Scientist: The target is a NIPSNAP family protein from Chloroflexota.

Target sequence: MFFELRVYPLKPGKSQEFARYMDEEIIPYQLSKGMTVLASFLNDAEDTYVWIRRFADEAEKEALYDAVYNNDYWQNEVSPKLPHLMDRAGIEVTILKATPRSFMQ

Starting minibinder: GLDYIRLLIRYFKKKESPKGVESVLRILQILYPKNSNAAYFLDQGAALVKDPKKAGSEEAYVKELAEILLSIVDAIEQ

Here is the predicted structure of the unmutated complex.
């Protein structure tokens, strides 16, 4: 089991719009495919969005990535809206493992 | 917080989404694993997911799991 820490640089003035889109559209959609999303944050400066996903193993991650991203809805309706709101080239993803005393396992 | 989880539960129930309601159960299991008020309902949800055909249909499974999830959330708030 492991986590993805995902860090997205946001376009100036777009933080509230992006966070709303994540909360109302993207996260419910990803949950509907079986993705586990555990956290969603803006930093204090509101120039960075941070969220956390969890996977049982690499096979589950591969299957969920295919289910979530490899379809017409994501490619034609979601993906084209993102460059207006955030800098896709600046996305940073860090793979994390919980320590034994982490509240999030 | 929990108000959003309730909205998600009702959304996935209306959409008849098995993976959606299962994802909400998984979130609740991860975030509230030892909540004594919710323990009974967490166990009921886990048992249903382990044997979904016990509900009689996929539609009944989604509805039953959604009701268990609402009970978990209510118990956490007590």
């Amino acid at each position: 089991m492991f986590f993805e820490l995902r860090v997205y640089p946001l376009k100036p003035g777009k933080s509230q719009e992006f966070a709303r889109y994540m909360d109302e559209e993207i996260i419910p959609y990803q949950l509907s495919k079986g993705m586990t999303v555990l956290a969603s944050f803006l930093n204090d400066a509101e120039d960075t969005y941070v969220w956390i996903r969890r996977f049982a193993d690499e096979a589950e991650k591969e299957a969920l990535y295919d289910a979530v991203y490899n379809n017409d809805y994501w490619q034609n309706e979601v993906s084209p809206k993102l460059p207006h709101l955030m800098d896709r080239a600046g996305i940073e993803v860090t793979i994390l493992k919980a320590t034994p005393r982490s509240f999030m396992q | 917080g929990l108000d959003y989880i309730r909205l998600l539960i009702r959304y996935f129930k209306k959409k008849e989404s098995p993976k959606g309601v299962e994802s909400v159960l998984r979130i609740l299991q991860i975030l509230y694993p030892k909540n004594s008020n919710a323990a009974y309902f967490l166990d009921q949800g886990a048992a249903l997911v382990k044997d979904p055909k016990k509900a009689g249909s996929e539609e009944a499974y989604v509805k039953e799991l959604a009701e268990i999830l609402l009970s978990i959330v209510d118990a956490i708030e007590q």

Colleague: All structures and binding effects here are predicted, not measured.

Scientist: The first step gives the binder asparagine in place of Ser17 and serine in place of Arg26. What happens?

Colleague: Loop residue Ser17 grazes target Ser32, while Arg26, on helix 2, hydrogen-bonds to target Thr36 and the Gly34 backbone. Predicted binding is stronger, making this the current lead. Asn17 hydrogen-bonds to the target's Ser32 backbone, and Ser26 keeps the Thr36 bond. Binder Ser23 gains contact with target Gly34, though some packing on target Pro28 and Leu31 is lost. Asparagine's longer reach may anchor the loop, but neither substitution is tested alone.

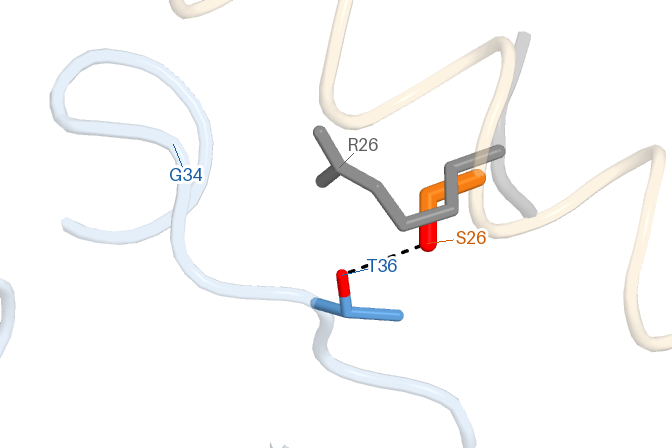
Serine (orange) in place of binder Arg26 (gray), with target Gly34 and Thr36 (blue). Dashes in these pictures mark polar contacts in a single prediction; the text follows the consensus of the predictions, so the two can differ.

Scientist: What about serine in place of Leu8, glutamine in place of Asn17, tyrosine in place of Ser23 and leucine in place of Ile27?

Colleague: Leu8, on helix 1, touches target Leu31, and binder Ile27 touches target Leu38. Asn17 and Ser23 bond to the target backbone at Ser32 and Leu31, respectively. The variant ranks far worse, with no reliable bound arrangement. Tyrosine may be too bulky for serine's place against that backbone.

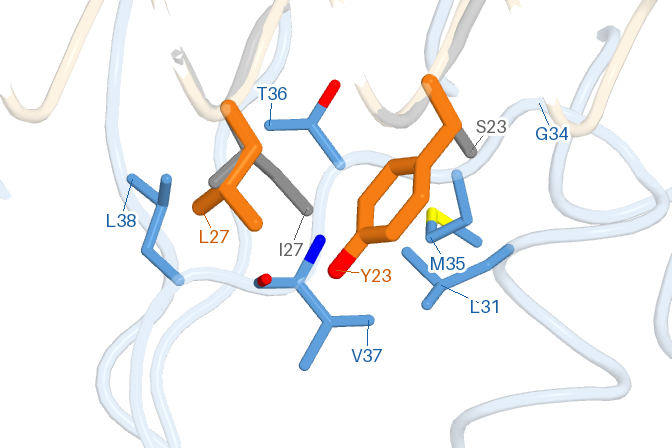
Tyrosine in place of Ser23 and leucine in place of Ile27, overlaid on the earlier pose near target Leu31, Gly34 and Leu38.

Scientist: And valine in place of binder Ile27, with glutamine in place of Ser36?

Colleague: Ile27 rests on target Leu38; Ser36, on helix 3, has no lasting target contact. Predicted binding is essentially unchanged, so the current lead stays. Valine still reaches Leu38, suggesting a smaller branched side chain suffices, although binder Leu8 loses touch with target Leu31.

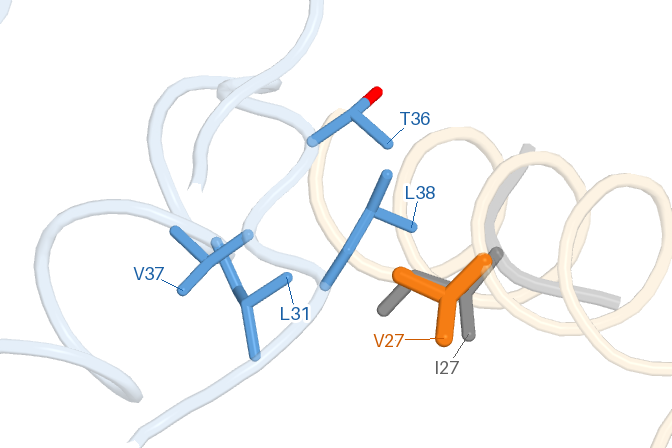
Valine in place of binder Ile27, near target Leu31, Thr36 and Leu38.

Scientist: Suppose valine in place of Ile27 comes with arginine in place of Tyr11, asparagine in place of Asp51 and serine in place of Gln78?

Colleague: Of these binder residues, only Ile27 consistently touches the target, at Leu38. This ranks better and becomes the current lead. Val27 keeps that contact, Arg11 brushes target Pro28, and binder Leu8 shifts from target Leu31 to Pro28. Since valine appeared neutral before, the other substitutions may contribute, but the contacts don't clearly show how.

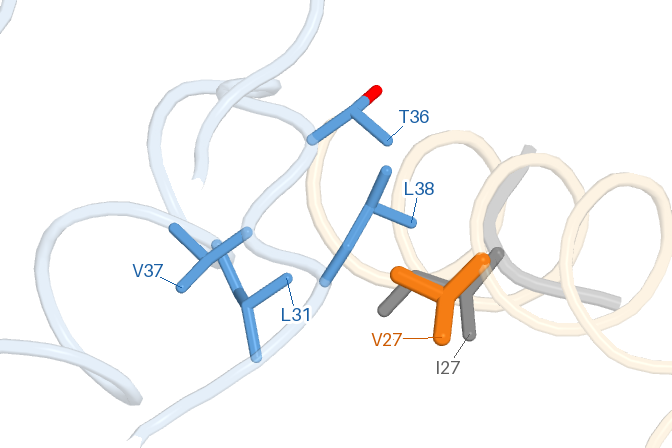
Valine in place of binder Ile27, beside target Leu31, Val37 and Leu38.

Scientist: How does the binder fare with glutamine in place of Lys19 and proline in place of Ser23?

Colleague: Lys19, on helix 2, lies against target Lys33, and Ser23 nestles against target Leu31 and Gly34. Predicted binding is much weaker, and the binder cannot be placed with confidence. Proline lacks serine's hydrogen-bond donors and may also distort the helix.

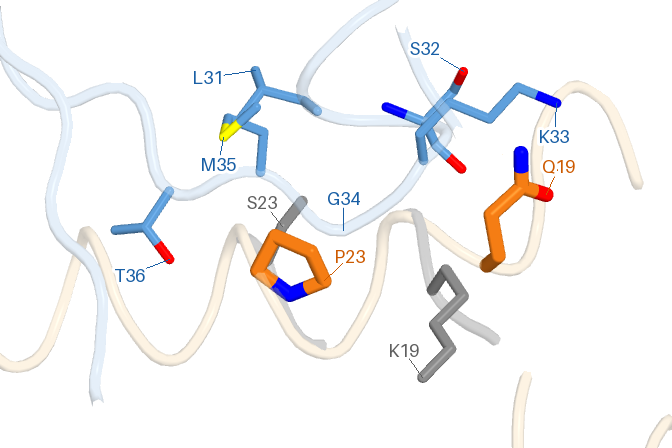
Proline in place of Ser23 and glutamine in place of Lys19, overlaid on the earlier pose near target Leu31, Lys33 and Gly34.

Scientist: The next step puts asparagine in place of Tyr4, tryptophan in place of Arg11, threonine in place of Phe12 and glycine in place of Val27.

Colleague: Tyr4 bonds to the target's Asp23 backbone, Arg11 skims target Pro28, Phe12 covers target Leu31 and Ser32, and Val27 meets target Leu38. The combination is expected to hurt badly, and no dependable pose emerges. Removing two aromatic rings and valine's side chain probably strips packing from both contacting helices.

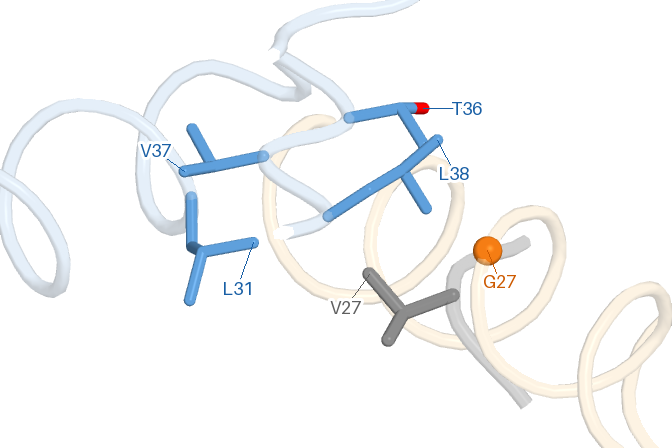
Glycine in place of Val27, overlaid on the earlier pose near target Leu31 and Leu38.

Scientist: What of lysine in place of Phe12 and aspartate in place of Lys19?

Colleague: Together those binder residues cover target Leu31, Ser32 and Lys33. This ranks far below the current lead, with its placement uncertain. Aspartate might seem a natural partner for Lys33, but it shortens the side chain available for packing, while lysine likely brings an unwelcome charge beside nonpolar Leu31.

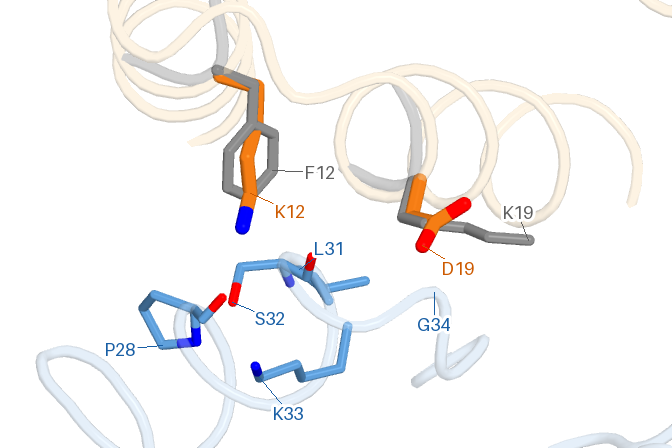
Lysine in place of Phe12 and aspartate in place of Lys19, overlaid on the earlier pose near target Leu31, Ser32 and Lys33.

Scientist: And lysine in place of Leu8, with arginine in place of Asn17?

Colleague: Leu8 sits on target Pro28, and Asn17 bonds to the target's Ser32 backbone. Much weaker binding is predicted, without a trustworthy complex. Lysine may suit the nonpolar proline ring poorly, and arginine may be too long to preserve the bond.

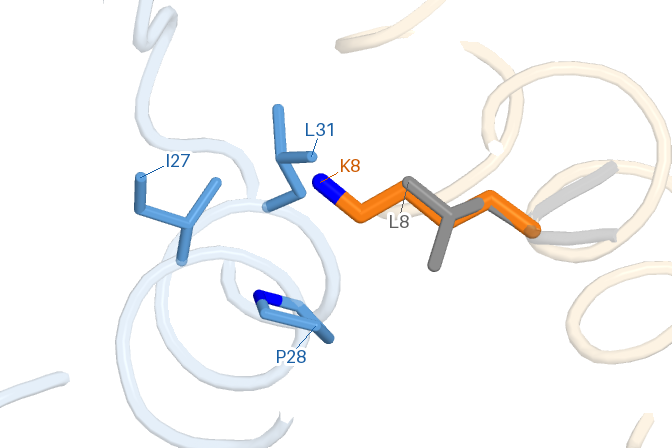
Lysine in place of Leu8, overlaid on the earlier pose near target Ile27, Pro28 and Leu31.

Scientist: How about leucine in place of Lys19, proline in place of Gly20 and isoleucine in place of Val27?

Colleague: Lys19 contacts target Lys33, Gly20 lightly touches target Leu31 and Ser32, and Val27 meets target Leu38. The design ranks much worse and has no convincing pose. Isoleucine was tolerated earlier, so suspicion falls on proline straining helix 2 or on losing Lys19.

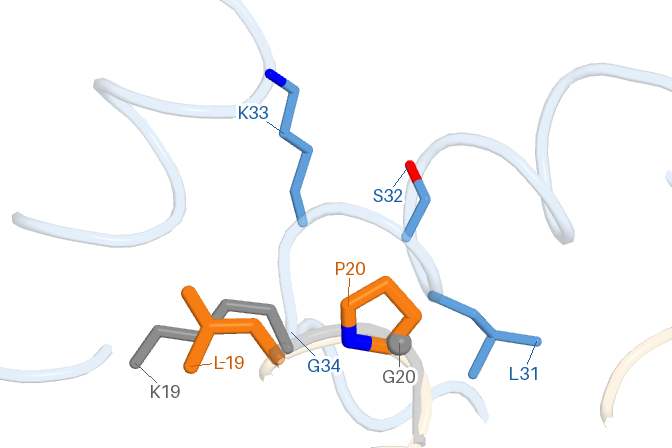
Leucine in place of Lys19 and proline in place of Gly20, overlaid on the earlier pose near target Leu31, Ser32 and Lys33.

Scientist: What follows from threonine in place of Leu8 and methionine in place of Phe12?

Colleague: These helix 1 neighbors cover target Pro28, Leu31 and Ser32. Predicted binding weakens sharply, leaving the new contacts uncertain. Short, polar threonine and flexible methionine may fail to reproduce their broad nonpolar surface.

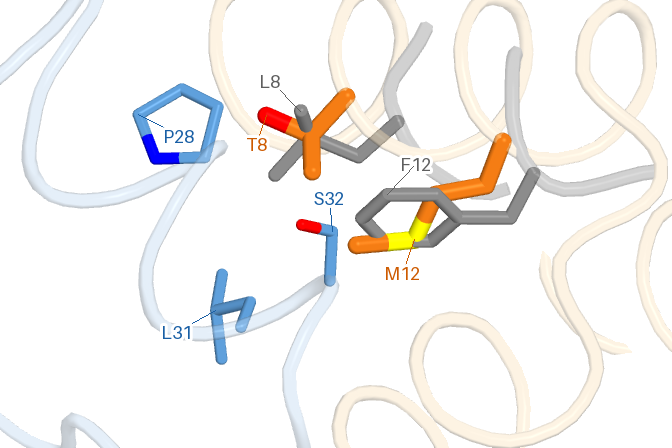
Methionine in place of Phe12 and threonine in place of Leu8, with target Pro28, Leu31 and Ser32.

Scientist: And leucine in place of Asn17, with aspartate in place of Gly20?

Colleague: Both binder residues adjoin target Ser32, Asn17 through its hydrogen bond. This step is expected to hurt greatly, and no clear binding mode appears. Leucine's side chain cannot hydrogen-bond, and aspartate may crowd a close approach that glycine allows.

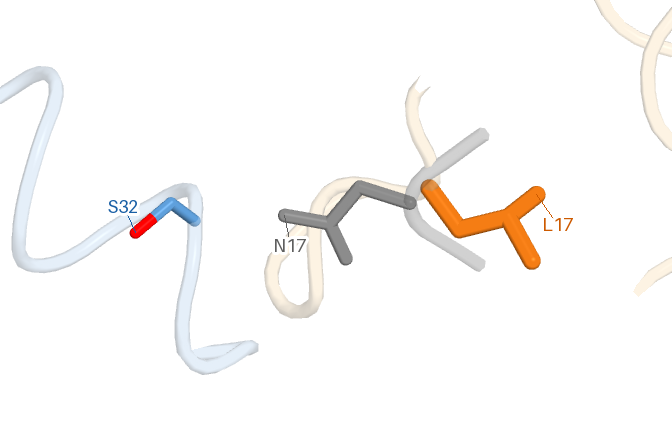
Leucine in place of Asn17, overlaid on the earlier pose near target Ser32.

Scientist: What if helix 1 takes valine in place of Tyr4, leucine in place of Arg11 and valine in place of Phe12?

Colleague: Tyr4 bonds to the target's Asp23 backbone, Arg11 grazes target Pro28, and Phe12 lies over target Leu31 and Ser32. The variant ranks far worse, with no secure placement. Valines are probably too short to replace the rings, and lack tyrosine's hydroxyl.

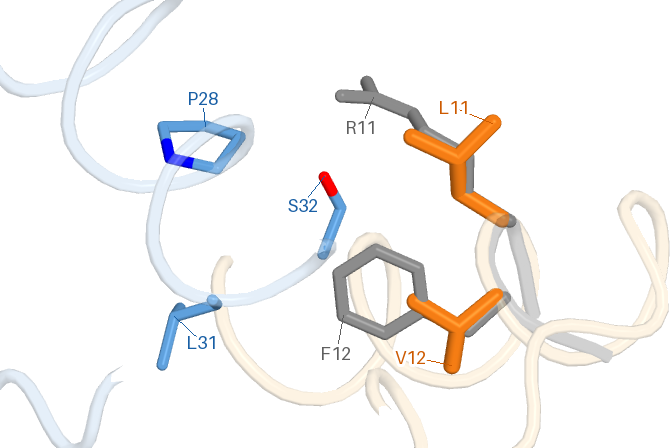
Valine in place of Phe12 and leucine in place of Arg11, overlaid on the earlier pose near target Pro28, Leu31 and Ser32.

Scientist: Next come lysine in place of Leu7, glutamine in place of Ser36 and phenylalanine in place of Leu70.

Colleague: These sit on binder helices 1, 3 and 4, none in steady contact with the target. Predicted binding strengthens, and all three enter the current lead. The new residues make no lasting contact either, but binder Tyr4 now packs against target Asp23, and binder Leu31 reaches target Met104. The helices may settle differently, though the responsible substitution is unclear.

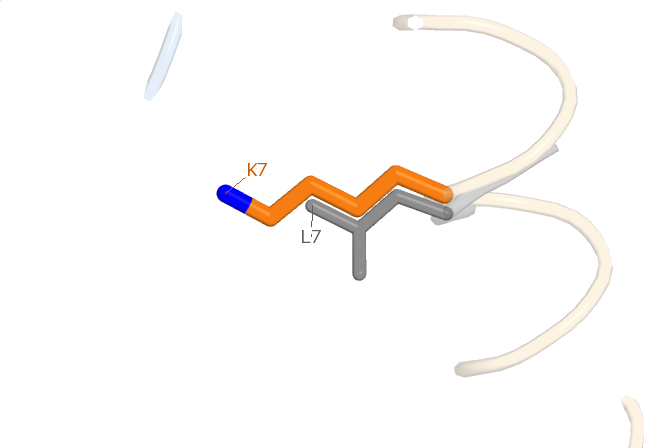
Lysine in place of binder Leu7, with no target residue near enough to show.

Scientist: What about glycine in place of Asn17 and alanine in place of Lys19?

Colleague: Asn17 holds the target's Ser32 backbone, and Lys19 leans on target Lys33. Predicted binding is far weaker. Ala19 still touches Lys33, but Gly17 makes no lasting contact, and binder Tyr4 loses its packing against target Asp23. The missing hydrogen bond and a looser loop are plausible causes.

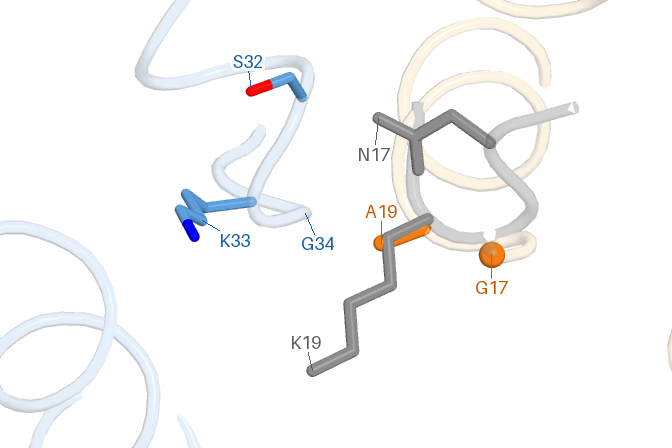
Alanine in place of Lys19 and glycine in place of Asn17, with target Ser32, Lys33 and Gly34.

Scientist: And methionine in place of Leu8, with asparagine in place of Lys34?

Colleague: Leu8 touches target Pro28, while Lys34, in a binder loop, has no consistent target contact. The pair ranks better and joins the current lead. Met8 spans target Pro28 and Leu31, binder Tyr4 gains target Ile27, and Asn34 stays off the interface. Methionine's longer, flexible chain may fit this nonpolar patch better, though it isn't tested alone.

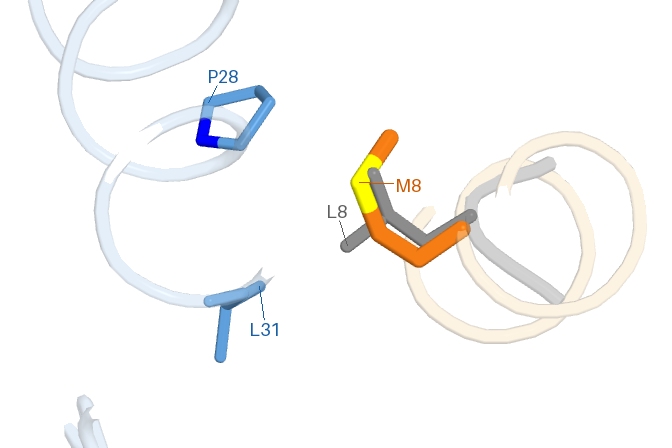
Methionine in place of Leu8, with target Pro28 and Leu31.

Scientist: How about tyrosine in place of Phe12 and proline in place of Ile30?

Colleague: Phe12 covers target Leu31 and Ser32; Ile30, on helix 2, contacts target Leu38, Arg54 and Met104. This is expected to hurt severely, and the pose becomes unreliable. Proline probably disrupts the helix and its packing, while tyrosine's effect cannot be separated.

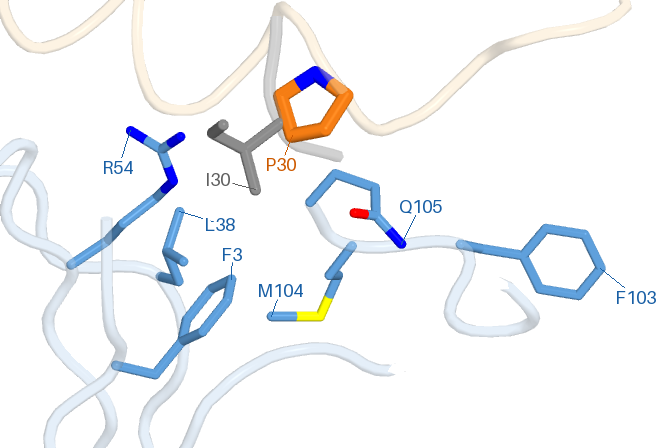
Proline in place of Ile30, overlaid on the earlier pose near target Leu38, Arg54 and Met104.

Scientist: Which design ranks best overall?

Colleague: The one that gains Met8 and Asn34. It ranks far better than the start, with a confidently predicted interface.

Final sequence: GLDYIRKMIRRFKKKENPKGVESVLSVLQILYPNNQNAAYFLDQGAALVKNPKKAGSEEAYVKELAEILFSIVDAIES

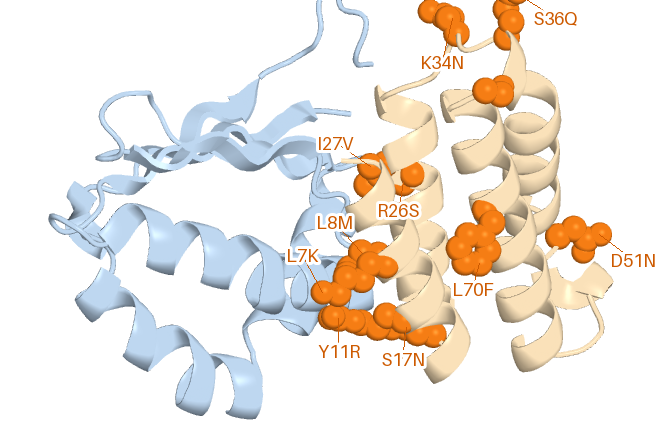
The final complex, target pale blue and binder pale orange, with side chains that differ from the start as orange spheres.

Scientist: So what does this target want from a binder?

Colleague: The predictions favor two largely nonpolar contact patches. On binder helix 1, aromatic Tyr4 and Phe12 flank Met8 along the target helix from Asp23 to Ser32. On helix 2, branched Val27, Ile30 and Leu31 cover target Leu38, the latter two also reaching Met104. Between these patches, compact polar Asn17, Ser23 and Ser26 hydrogen-bond to target Ser32, Leu31 and Thr36, respectively, while Lys19 lies against target Lys33 and Gly20 leaves room.

Because substitutions come in groups, individual roles remain inferences. Still, the predictions argue against polar or charged residues at binder position 8, losing the rings at 4 and 12, losing the hydrogen bond at 17, added bulk at 20 or 23, and proline in helix 2.